Fitting a minibinder to PhnO from Runella

A binder for this site on the Runella PhnO protein faced a problem of mixed chemistry. Aromatic and aliphatic side chains, which favor burial, lay among acids and arginines, which are costly to remove from water without a polar partner. All structures and binding effects described here were predicted rather than measured, and they may be mistaken.

Target sequence: MPSIFLRRATPPDVTLIYSFLCELEEETFDFEQFNTIYNRNLLNPDCHYFLAFDHDRCVGYASVHAQWLLHHCGKVGEIQEMFVIPDYRSKGIGQLLIQQLFEVAQHENFEILEVTANKKRLDTHRFYERQGLERTHFKFVKKMK

Starting binder, a helical design of 86 residues: SRERMVIKSLFAVLMKKIDEELQELLHKFFGMSPEEYEKIKKEFEEAPKKGDANKVQDYEDKFLEKFRKLSPEEKEEFEKELEKIQ

Predicted structure:
Amino acid sequence: MPSIFLRRATPPDVTLIYSFLCELEEETFDFEQFNTIYNRNLLNPDCHYFLAFDHDRCVGYASVHAQWLLHHCGKVGEIQEMFVIPDYRSKGIGQLLIQQLFEVAQHENFEILEVTANKKRLDTHRFYERQGLERTHFKFVKKMK
Amino acid sequence: SRERMVIKSLFAVLMKKIDEELQELLHKFFGMSPEEYEKIKKEFEEAPKKGDANKVQDYEDKFLEKFRKLSPEEKEEFEKELEKIQ
């Protein structure tokens, strides 16, 4: 069993996280814009970014953003990304990462923790359902660009 | 480690497309040719498309090894020159 260490992301982690998210989203993001957003969000106490390590090797990443929402009368967390490198999948890394996000939700007194998953990623849907999240809403999207 | 954070900072500069100044720095301290530099940049761009985004960490290890072979004076100058590029 690998001994997995979790820590919060820091400014030097940007290139690794960029590469993970470009792979996850199947998109080549503009790095300058990505870097600007990342560093701004690191200063925001409502944005939480975690990395998982096997010794010196980063093997996973997860993030949650919180907002004060009137229709929930409270703070709501939205899981933004979850990524585990292919060689470490199905080894419990995703569960460690989401448990860290549950701890944030508890410490910060979230009313709800939500996630939106691409409808084609069935394994991801099953993962979240096993963690106790329920499918309750549809997401409607209009591209403005 | 602190030295790994220096290499992570180097990679952020590489992603900003500051090619001439960074290539000269890497040539001066690591003996890296322009061809090697361009190959690494291309691999950083292509790796996520191939499901291999983790490759960045292989390069971190390689550059860290080269950095650790520098003298203390060379490490200090490398960091100062890297800061000027940013």
């Amino acid at each position: 069993m690998p001994s997995i260490f979790l820590r919060r992301a820091t400014p030097p982690d940007v290139t690794l996280i960029y590469s993970f998210l470009c792979e996850l989203e199947e998109e080549t993001f503009d790095f300058e814009q990505f870097n600007t957003i990342y560093n701004r969000n690191l200063l925001n106490p409502d944005c939480h970014y975690f990395l998982a390590f096997d010794h010196d090797r980063c093997v996973g990443y997860a993030s949650v953003h919180a907002q004060w929402l009137l229709h929930h009368c409270g703070k709501v967390g939205e899981i933004q990304e979850m990524f585990v490198i292919p060689d470490y999948r199905s080894k419990g890394i995703g569960q460690l990462l989401i448990q860290q996000l549950f701890e944030v939700a508890q410490h910060e007194n979230f009313e709800i923790l939500e996630v939106t998953a691409n409808k084609k990623r069935l394994d991801t849907h099953r993962f979240y359902e096993r963690q106790g999240l329920e499918r309750t809403h549809f997401k409607f999207v209009k591209k403005m660009k | 480690s602190r030295e790994r954070m220096v290499i992570k900072s180097l990679f952020a500069v590489l992603m900003k497309k500051i090619d001439e100044e960074l290539q000269e720095l890497l040539h001066k301290f690591f003996g890296m040719s322009p061809e090697e530099y361009e190959k690494i940049k291309k691999e950083f761009e292509e790796a996520p498309k191939k499901g291999d985004a983790n490759k960045v960490q292989d390069y971190e290890d390689k550059f860290l090894e080269k950095f650790r072979k520098l003298s203390p004076e060379e490490k200090e100058e490398f960091e100062k020159e890297l800061e000027k590029i940013q």

In the starting model, the binder's first helix lay along target Pro12, Thr15, Tyr18 and Phe31, and binder Pro48 met target Ser19, Cys22 and Glu23. In the fourth helix, Gln57 rested against target Leu16, Arg57 and Cys58, while Asp58 and Asp61 formed salt bridges with that arginine. This design was the first lead.

1. K49F with N54R sent predicted binding sharply downward. Binder Lys49 had grazed target Thr28, and phenylalanine found no lasting partner. Arg54 exchanged the asparagine's contact with target Ile85 for a salt bridge to Asp87 and a backbone hydrogen bond to Arg57. Meanwhile, binder Ala12 and Lys16 lost their contacts, which may have outweighed the new charge pair. The starting design remained the current lead.

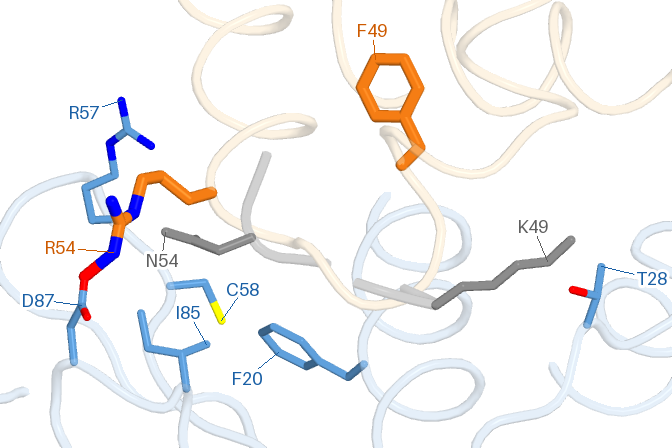
N54R and K49F with target Thr28, Arg57, Ile85 and Asp87, showing old side chains in gray, new ones in orange and target residues in blue. Dashes in these pictures mark polar contacts in a single prediction; the description keeps to bonds found in a majority of the models.

2. With P48V and G51I in place, the binder was expected to bind far worse. Binder Pro48 had sat against the target helix bearing Ser19, Cys22 and Glu23, and loop residue Gly51 had brushed Glu23 and Pro86. The mutant could not be placed reliably, so its contacts were unknown. Isoleucine may have denied the loop the room or flexibility that glycine allowed. Neither edit was kept.

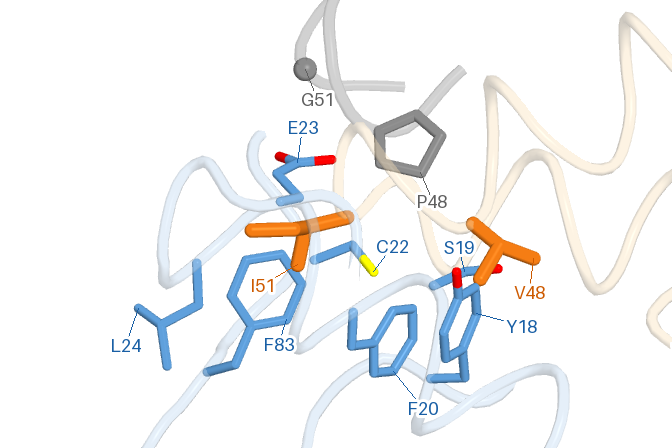
P48V and G51I laid onto the earlier design's pose, near target Ser19, Cys22 and Glu23.

3. M5P with V56A weakened predicted binding. Binder Met5 had pressed against target Pro12, which proline only skimmed, and Ala56 lost the valine's faint contacts with target Thr15 and Ser19. Contacts with target Glu23 and Ile85 also lapsed. Both edits removed nonpolar surface, and proline may also have disturbed the first helix. The mutant was set aside.

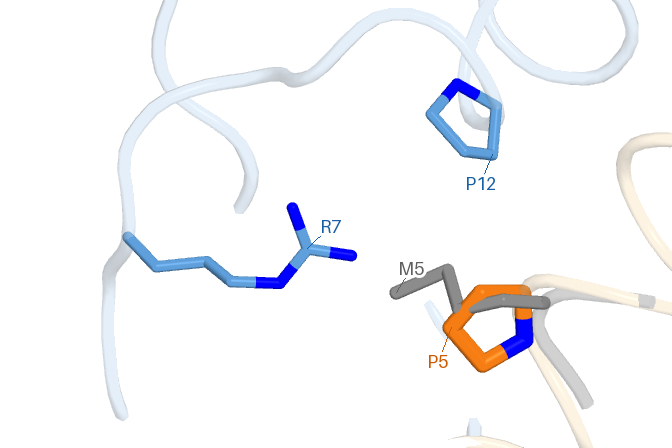
M5P beside target Arg7 and Pro12.

4. In modelled binding, the mutant carrying K16Y and Q57H was severely impaired. Binder His57 retained the glutamine's contacts, including its hydrogen bond to the backbone of target Cys58. Tyr16 kept the lysine's contact with target Glu32, lost Phe31 and hydrogen-bonded to Asn35. Target Thr15 also traded partners in the first helix for partners in the third. These shifts did not clearly explain so large a loss, and the current lead stood.

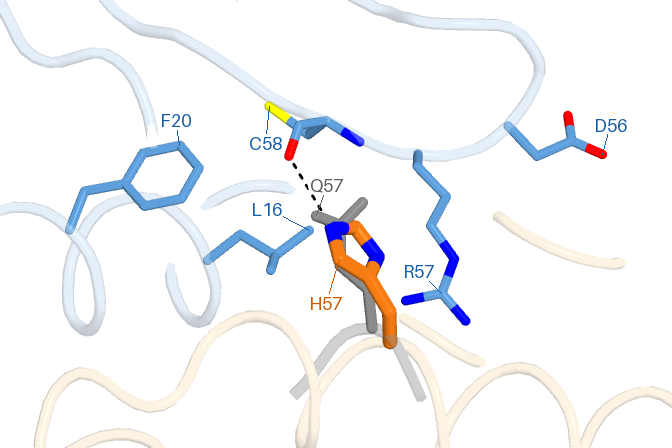
Q57H among target Leu16, Arg57 and Cys58.

5. Against the current lead, P48A with Q57L likely lost on binding by a wide margin. Binder Ala48 met target Tyr18 in place of the proline's Ser19, Cys22 and Glu23. Leu57 still touched target Leu16 and Arg57, but its hydrocarbon side chain could not hydrogen-bond to the Cys58 backbone. Leaving that backbone without its partner was a plausible cost, though the two edits could not be separated here. The pair was rejected.

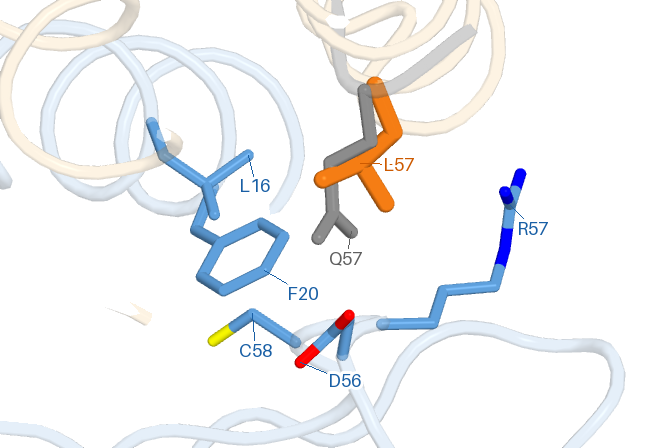
Q57L with target Leu16, Phe20, Arg57 and Cys58.

6. According to the prediction, R4V with A12Y made the binder about as good at holding the target as before. Val4 lost binder Arg4's slight contact with target Asp56. Tyr12 gave up the alanine's backbone hydrogen bond to target Thr15, but reached Val14 and Phe31 and hydrogen-bonded to Asn35. The salt bridge from binder Lys8 to target Asp13 disappeared. Gains and losses apparently balanced, and neither edit advanced.

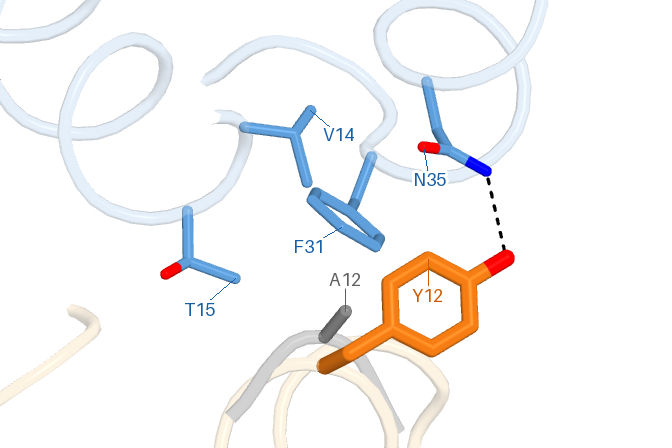
A12Y near target Val14, Thr15, Phe31 and Asn35.

7. For R4L with A12V, predicted binding moved in neither direction to any real extent. Binder Leu4 had no persistent partner, and Val12 exchanged the bond to target Thr15 for nonpolar contact with Phe31. Together with the previous mutant, this suggested that the starting contacts at positions 4 and 12 were replaceable. The current lead was retained.

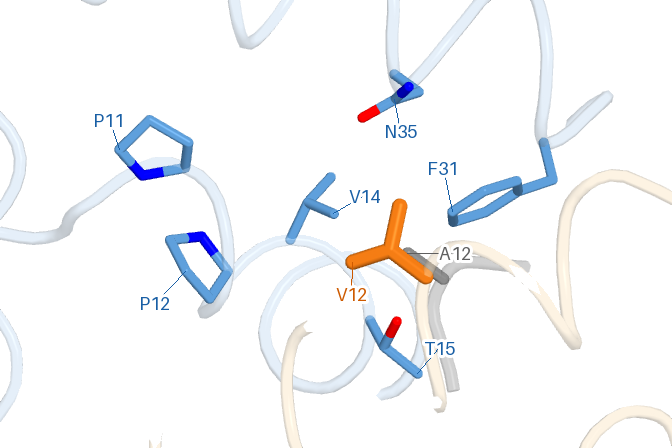
A12V near target Val14, Thr15 and Phe31.

8. With P48A and N54L in place, the binder was predicted to bind better. Binder Leu54 kept the asparagine's contact with target Ile85, lay against Arg57 and made a backbone hydrogen bond to it. Leucine plausibly suited the isoleucine and the arginine's hydrocarbon stem. Ala48 again moved to target Tyr18, where binder Lys49 joined it while forming a backbone hydrogen bond to Thr28. Binder Phe44 took over target Thr15 from Phe11 and Ala12. This became the current lead, and its shared P48A edit pointed to Q57L as the likelier liability in mutant 5.

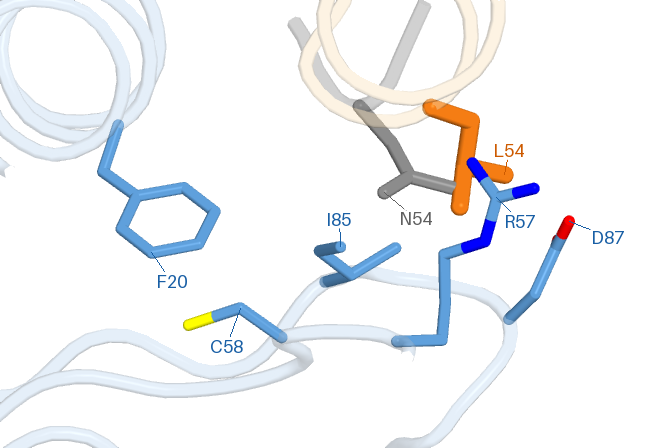
N54L with target Arg57, Cys58, Ile85 and Asp87.

9. K8A with Q57V greatly weakened computed binding. Binder Ala8 still touched target Pro12 but lacked the lysine's salt bridge to Asp13. Val57 met target Phe20 and Arg57, abandoning Leu16 and the Cys58 hydrogen bond, and binder Leu54 lost its backbone bond too. New hydrogen bonds from binder Ser1 and Arg4 to target Asp56 did not compensate. Since the Asp13 bridge had vanished harmlessly in mutant 6, valine seemed the likelier cause. The pair was dropped.

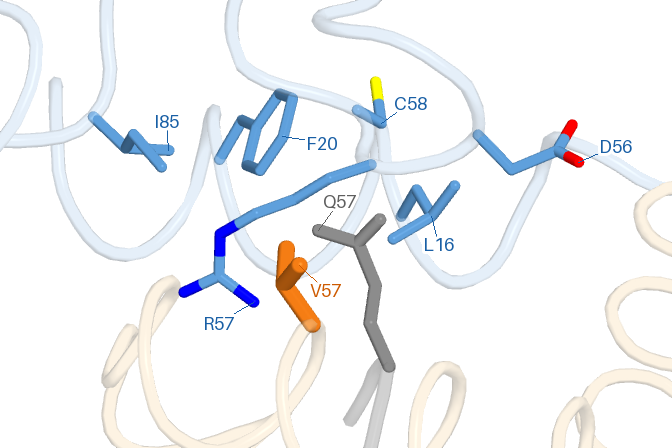
Q57V amid target Leu16, Phe20, Arg57 and Cys58.

10. Binding-wise, the K49R and V56K mutant was predicted to be heavily impaired. Binder Lys49 had engaged target Tyr18 and Thr28, while Val56 had lightly touched Leu16 and Ser19. No trustworthy arrangement emerged for the new complex. A charged lysine beside target Leu16 may have been unfavorable, but the arginine could also have contributed. The current lead stayed.

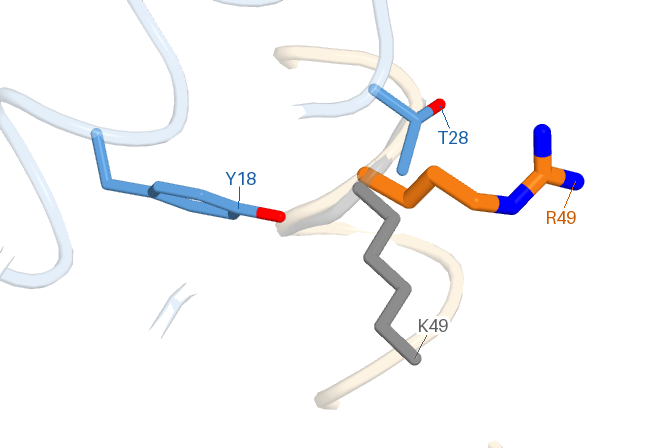
K49R laid onto the earlier design's pose, beside target Tyr18 and Thr28.

11. Set against the current lead, M5Y with G51Y likely bound far less well. Binder Tyr5 kept the methionine's contact with target Pro12 but lost Thr10. Tyr51 lay against target Cys22, Glu23 and Glu26, where glycine had made only glancing contact. The added contact did not explain the decline, though strain in the loop was again possible. Both edits were discarded.

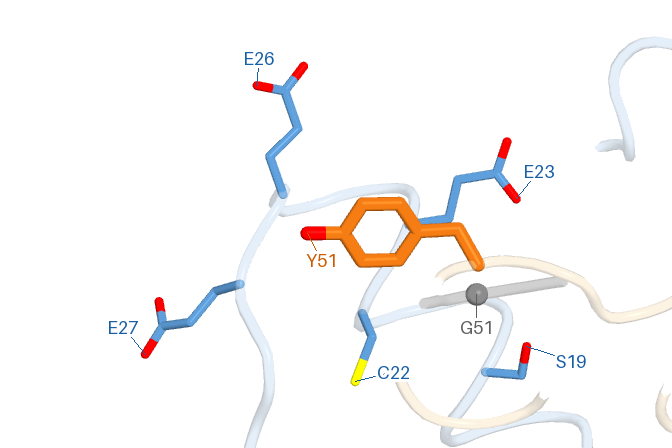
G51Y near target Cys22, Glu23 and Glu26.

12. The prediction had M5H with A48Y making the binder much worse at holding the target. Binder Met5 had covered target Thr10 and Pro12, and Ala48 had fitted against Tyr18. The mutant's position was too uncertain to assign contacts. A tyrosine might have crowded the space that alanine occupied, while histidine offered a more polar surface than methionine. Neither edit was carried forward.

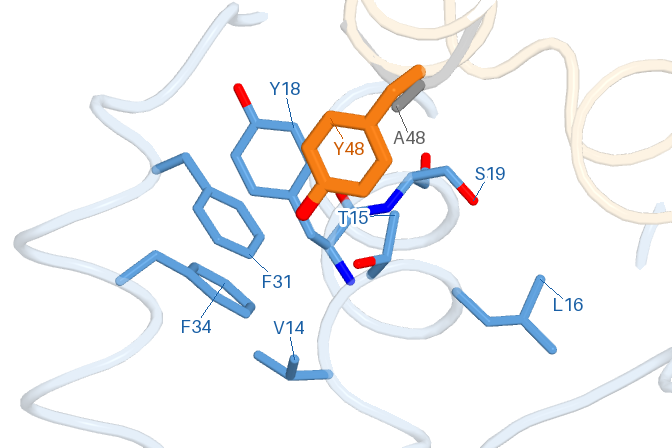
A48Y laid onto the earlier design's pose, near target Thr15, Tyr18, Ser19 and Phe31.

13. K8W with K16L shifted expected binding downward. Binder Trp8 surrendered the salt bridge to target Asp13 and spread over Arg7, Pro12, Leu16 and Phe53. Binder Leu16 settled against target Phe31, which the lysine had only grazed. However, binder Met5 lost target Pro12, so the large indole may have displaced a useful neighbor. The current lead was unchanged.

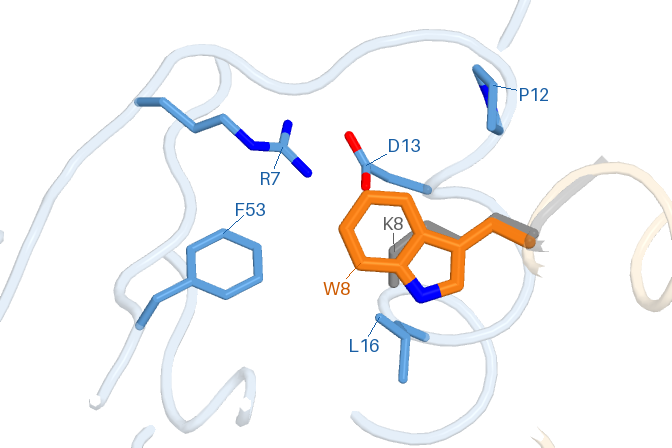
K8W among target Arg7, Pro12, Asp13, Leu16 and Phe53.

14. Carrying E20K and E60Y, the binder was modelled as binding the target better. Neither binder glutamate had made a stable target contact, and Lys20 made none either. Tyr60, however, reached from the fourth helix to target Leu16. Covering a leucine with an aromatic ring was the most direct explanation, although the change in overall charge could also have helped. This mutant became the current lead.

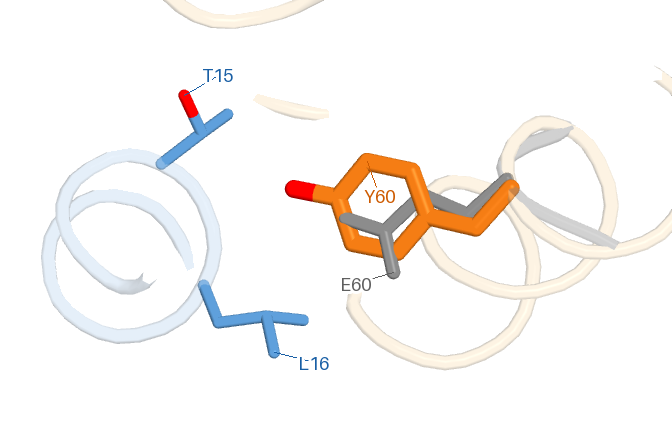
E60Y beside target Thr15 and Leu16.

15. A12Y with Q57V drastically weakened predicted binding. Binder Ala12 had lightly touched target Val14, Thr15 and Phe31, whereas Gln57 had lain against Leu16 and Arg57 and bonded to the Cys58 backbone. The mutant had no dependable binding position. Tyr12 had been tolerated in mutant 6, so suspicion again fell on valine at position 57. The edits were not adopted.

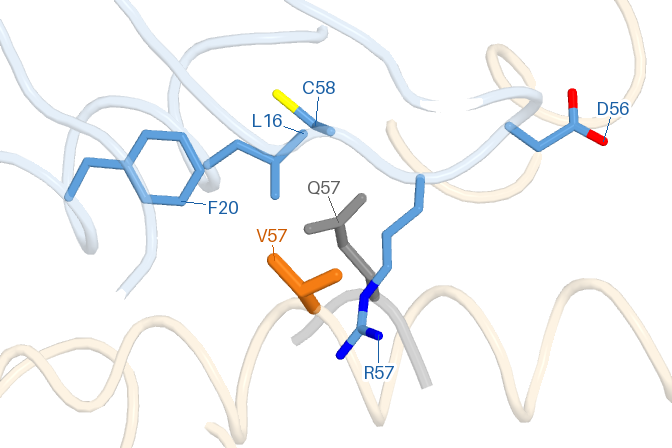
Q57V with target Leu16, Asp56, Arg57 and Cys58.

16. In computed binding, the mutant with K8A and I40L was improved. Binder Lys8 had paired with target Asp13 but also sat near the positive Arg7. Alanine removed both interactions and kept the Pro12 contact. Binder Met5 now reached target Arg7, and binder Arg4 hydrogen-bonded to the Asp56 backbone, though it approached the like-charged Arg57. Position 40 had no sustained target contact before or after. Relieved repulsion at position 8 was a reasonable inference, but Leu40 might have helped through the fold. Both edits were kept.

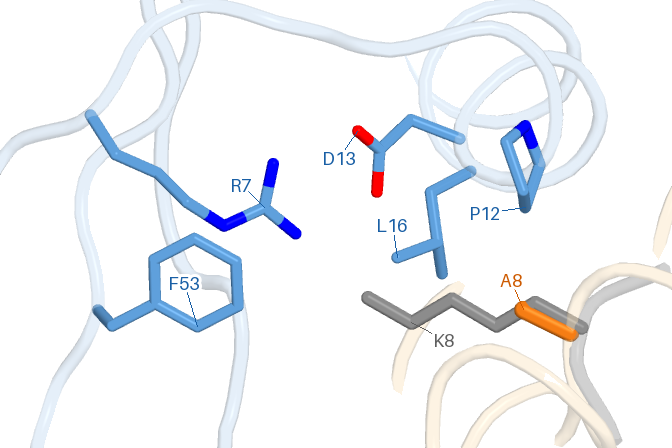
K8A near target Arg7, Pro12 and Asp13.

Mutant 16 was the best design overall, combining K8A, E20K, I40L, P48A, N54L and E60Y. Its interface was modelled with confidence, and its predicted binding was far better than that of the starting design.

Final binder: SRERMVIASLFAVLMKKIDKELQELLHKFFGMSPEEYEKLKKEFEEAAKKGDALKVQDYYDKFLEKFRKLSPEEKEEFEKELEKIQ

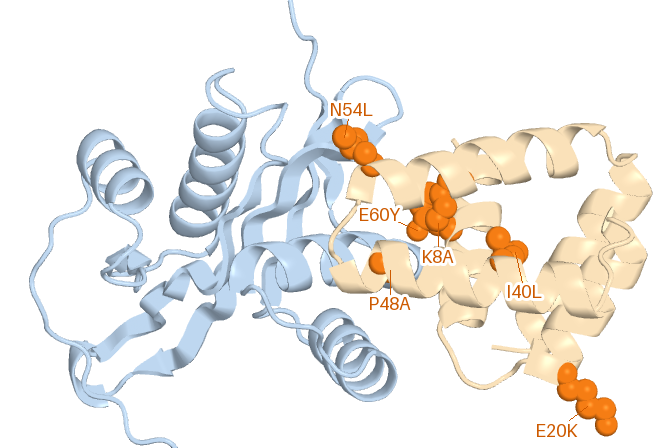
The whole final complex, with the target pale blue, the binder pale orange and side chains that differ from the start as orange spheres.

The predictions favored a polar core with nonpolar support. Binder Gln57 bonded to the backbone of target Cys58, and the acidic Asp58 and Asp61 paired with target Arg57. Around them, hydrophobic Leu54 covered target Ile85, Val56 and Tyr60 covered Leu16, and Ala53 met Phe20. At target Tyr18, the favored arrangement was a small Ala48 beside Lys49, with Met15 alongside and Phe44 on neighboring Thr15. At target Pro12, it was a flexible Met5 and a small, uncharged Ala8.

The predictions disfavored mutants that replaced binder Gln57, even with a histidine that kept its hydrogen bond, and those that replaced Met5, Lys16, Lys49 or Val56. They also disfavored larger side chains at positions 48 and 51 and tryptophan at position 8. Because every edit came in a pair, these cautions applied most firmly to the combinations tried. Across the series, added bulk or a new salt bridge did not by itself ensure better predicted binding.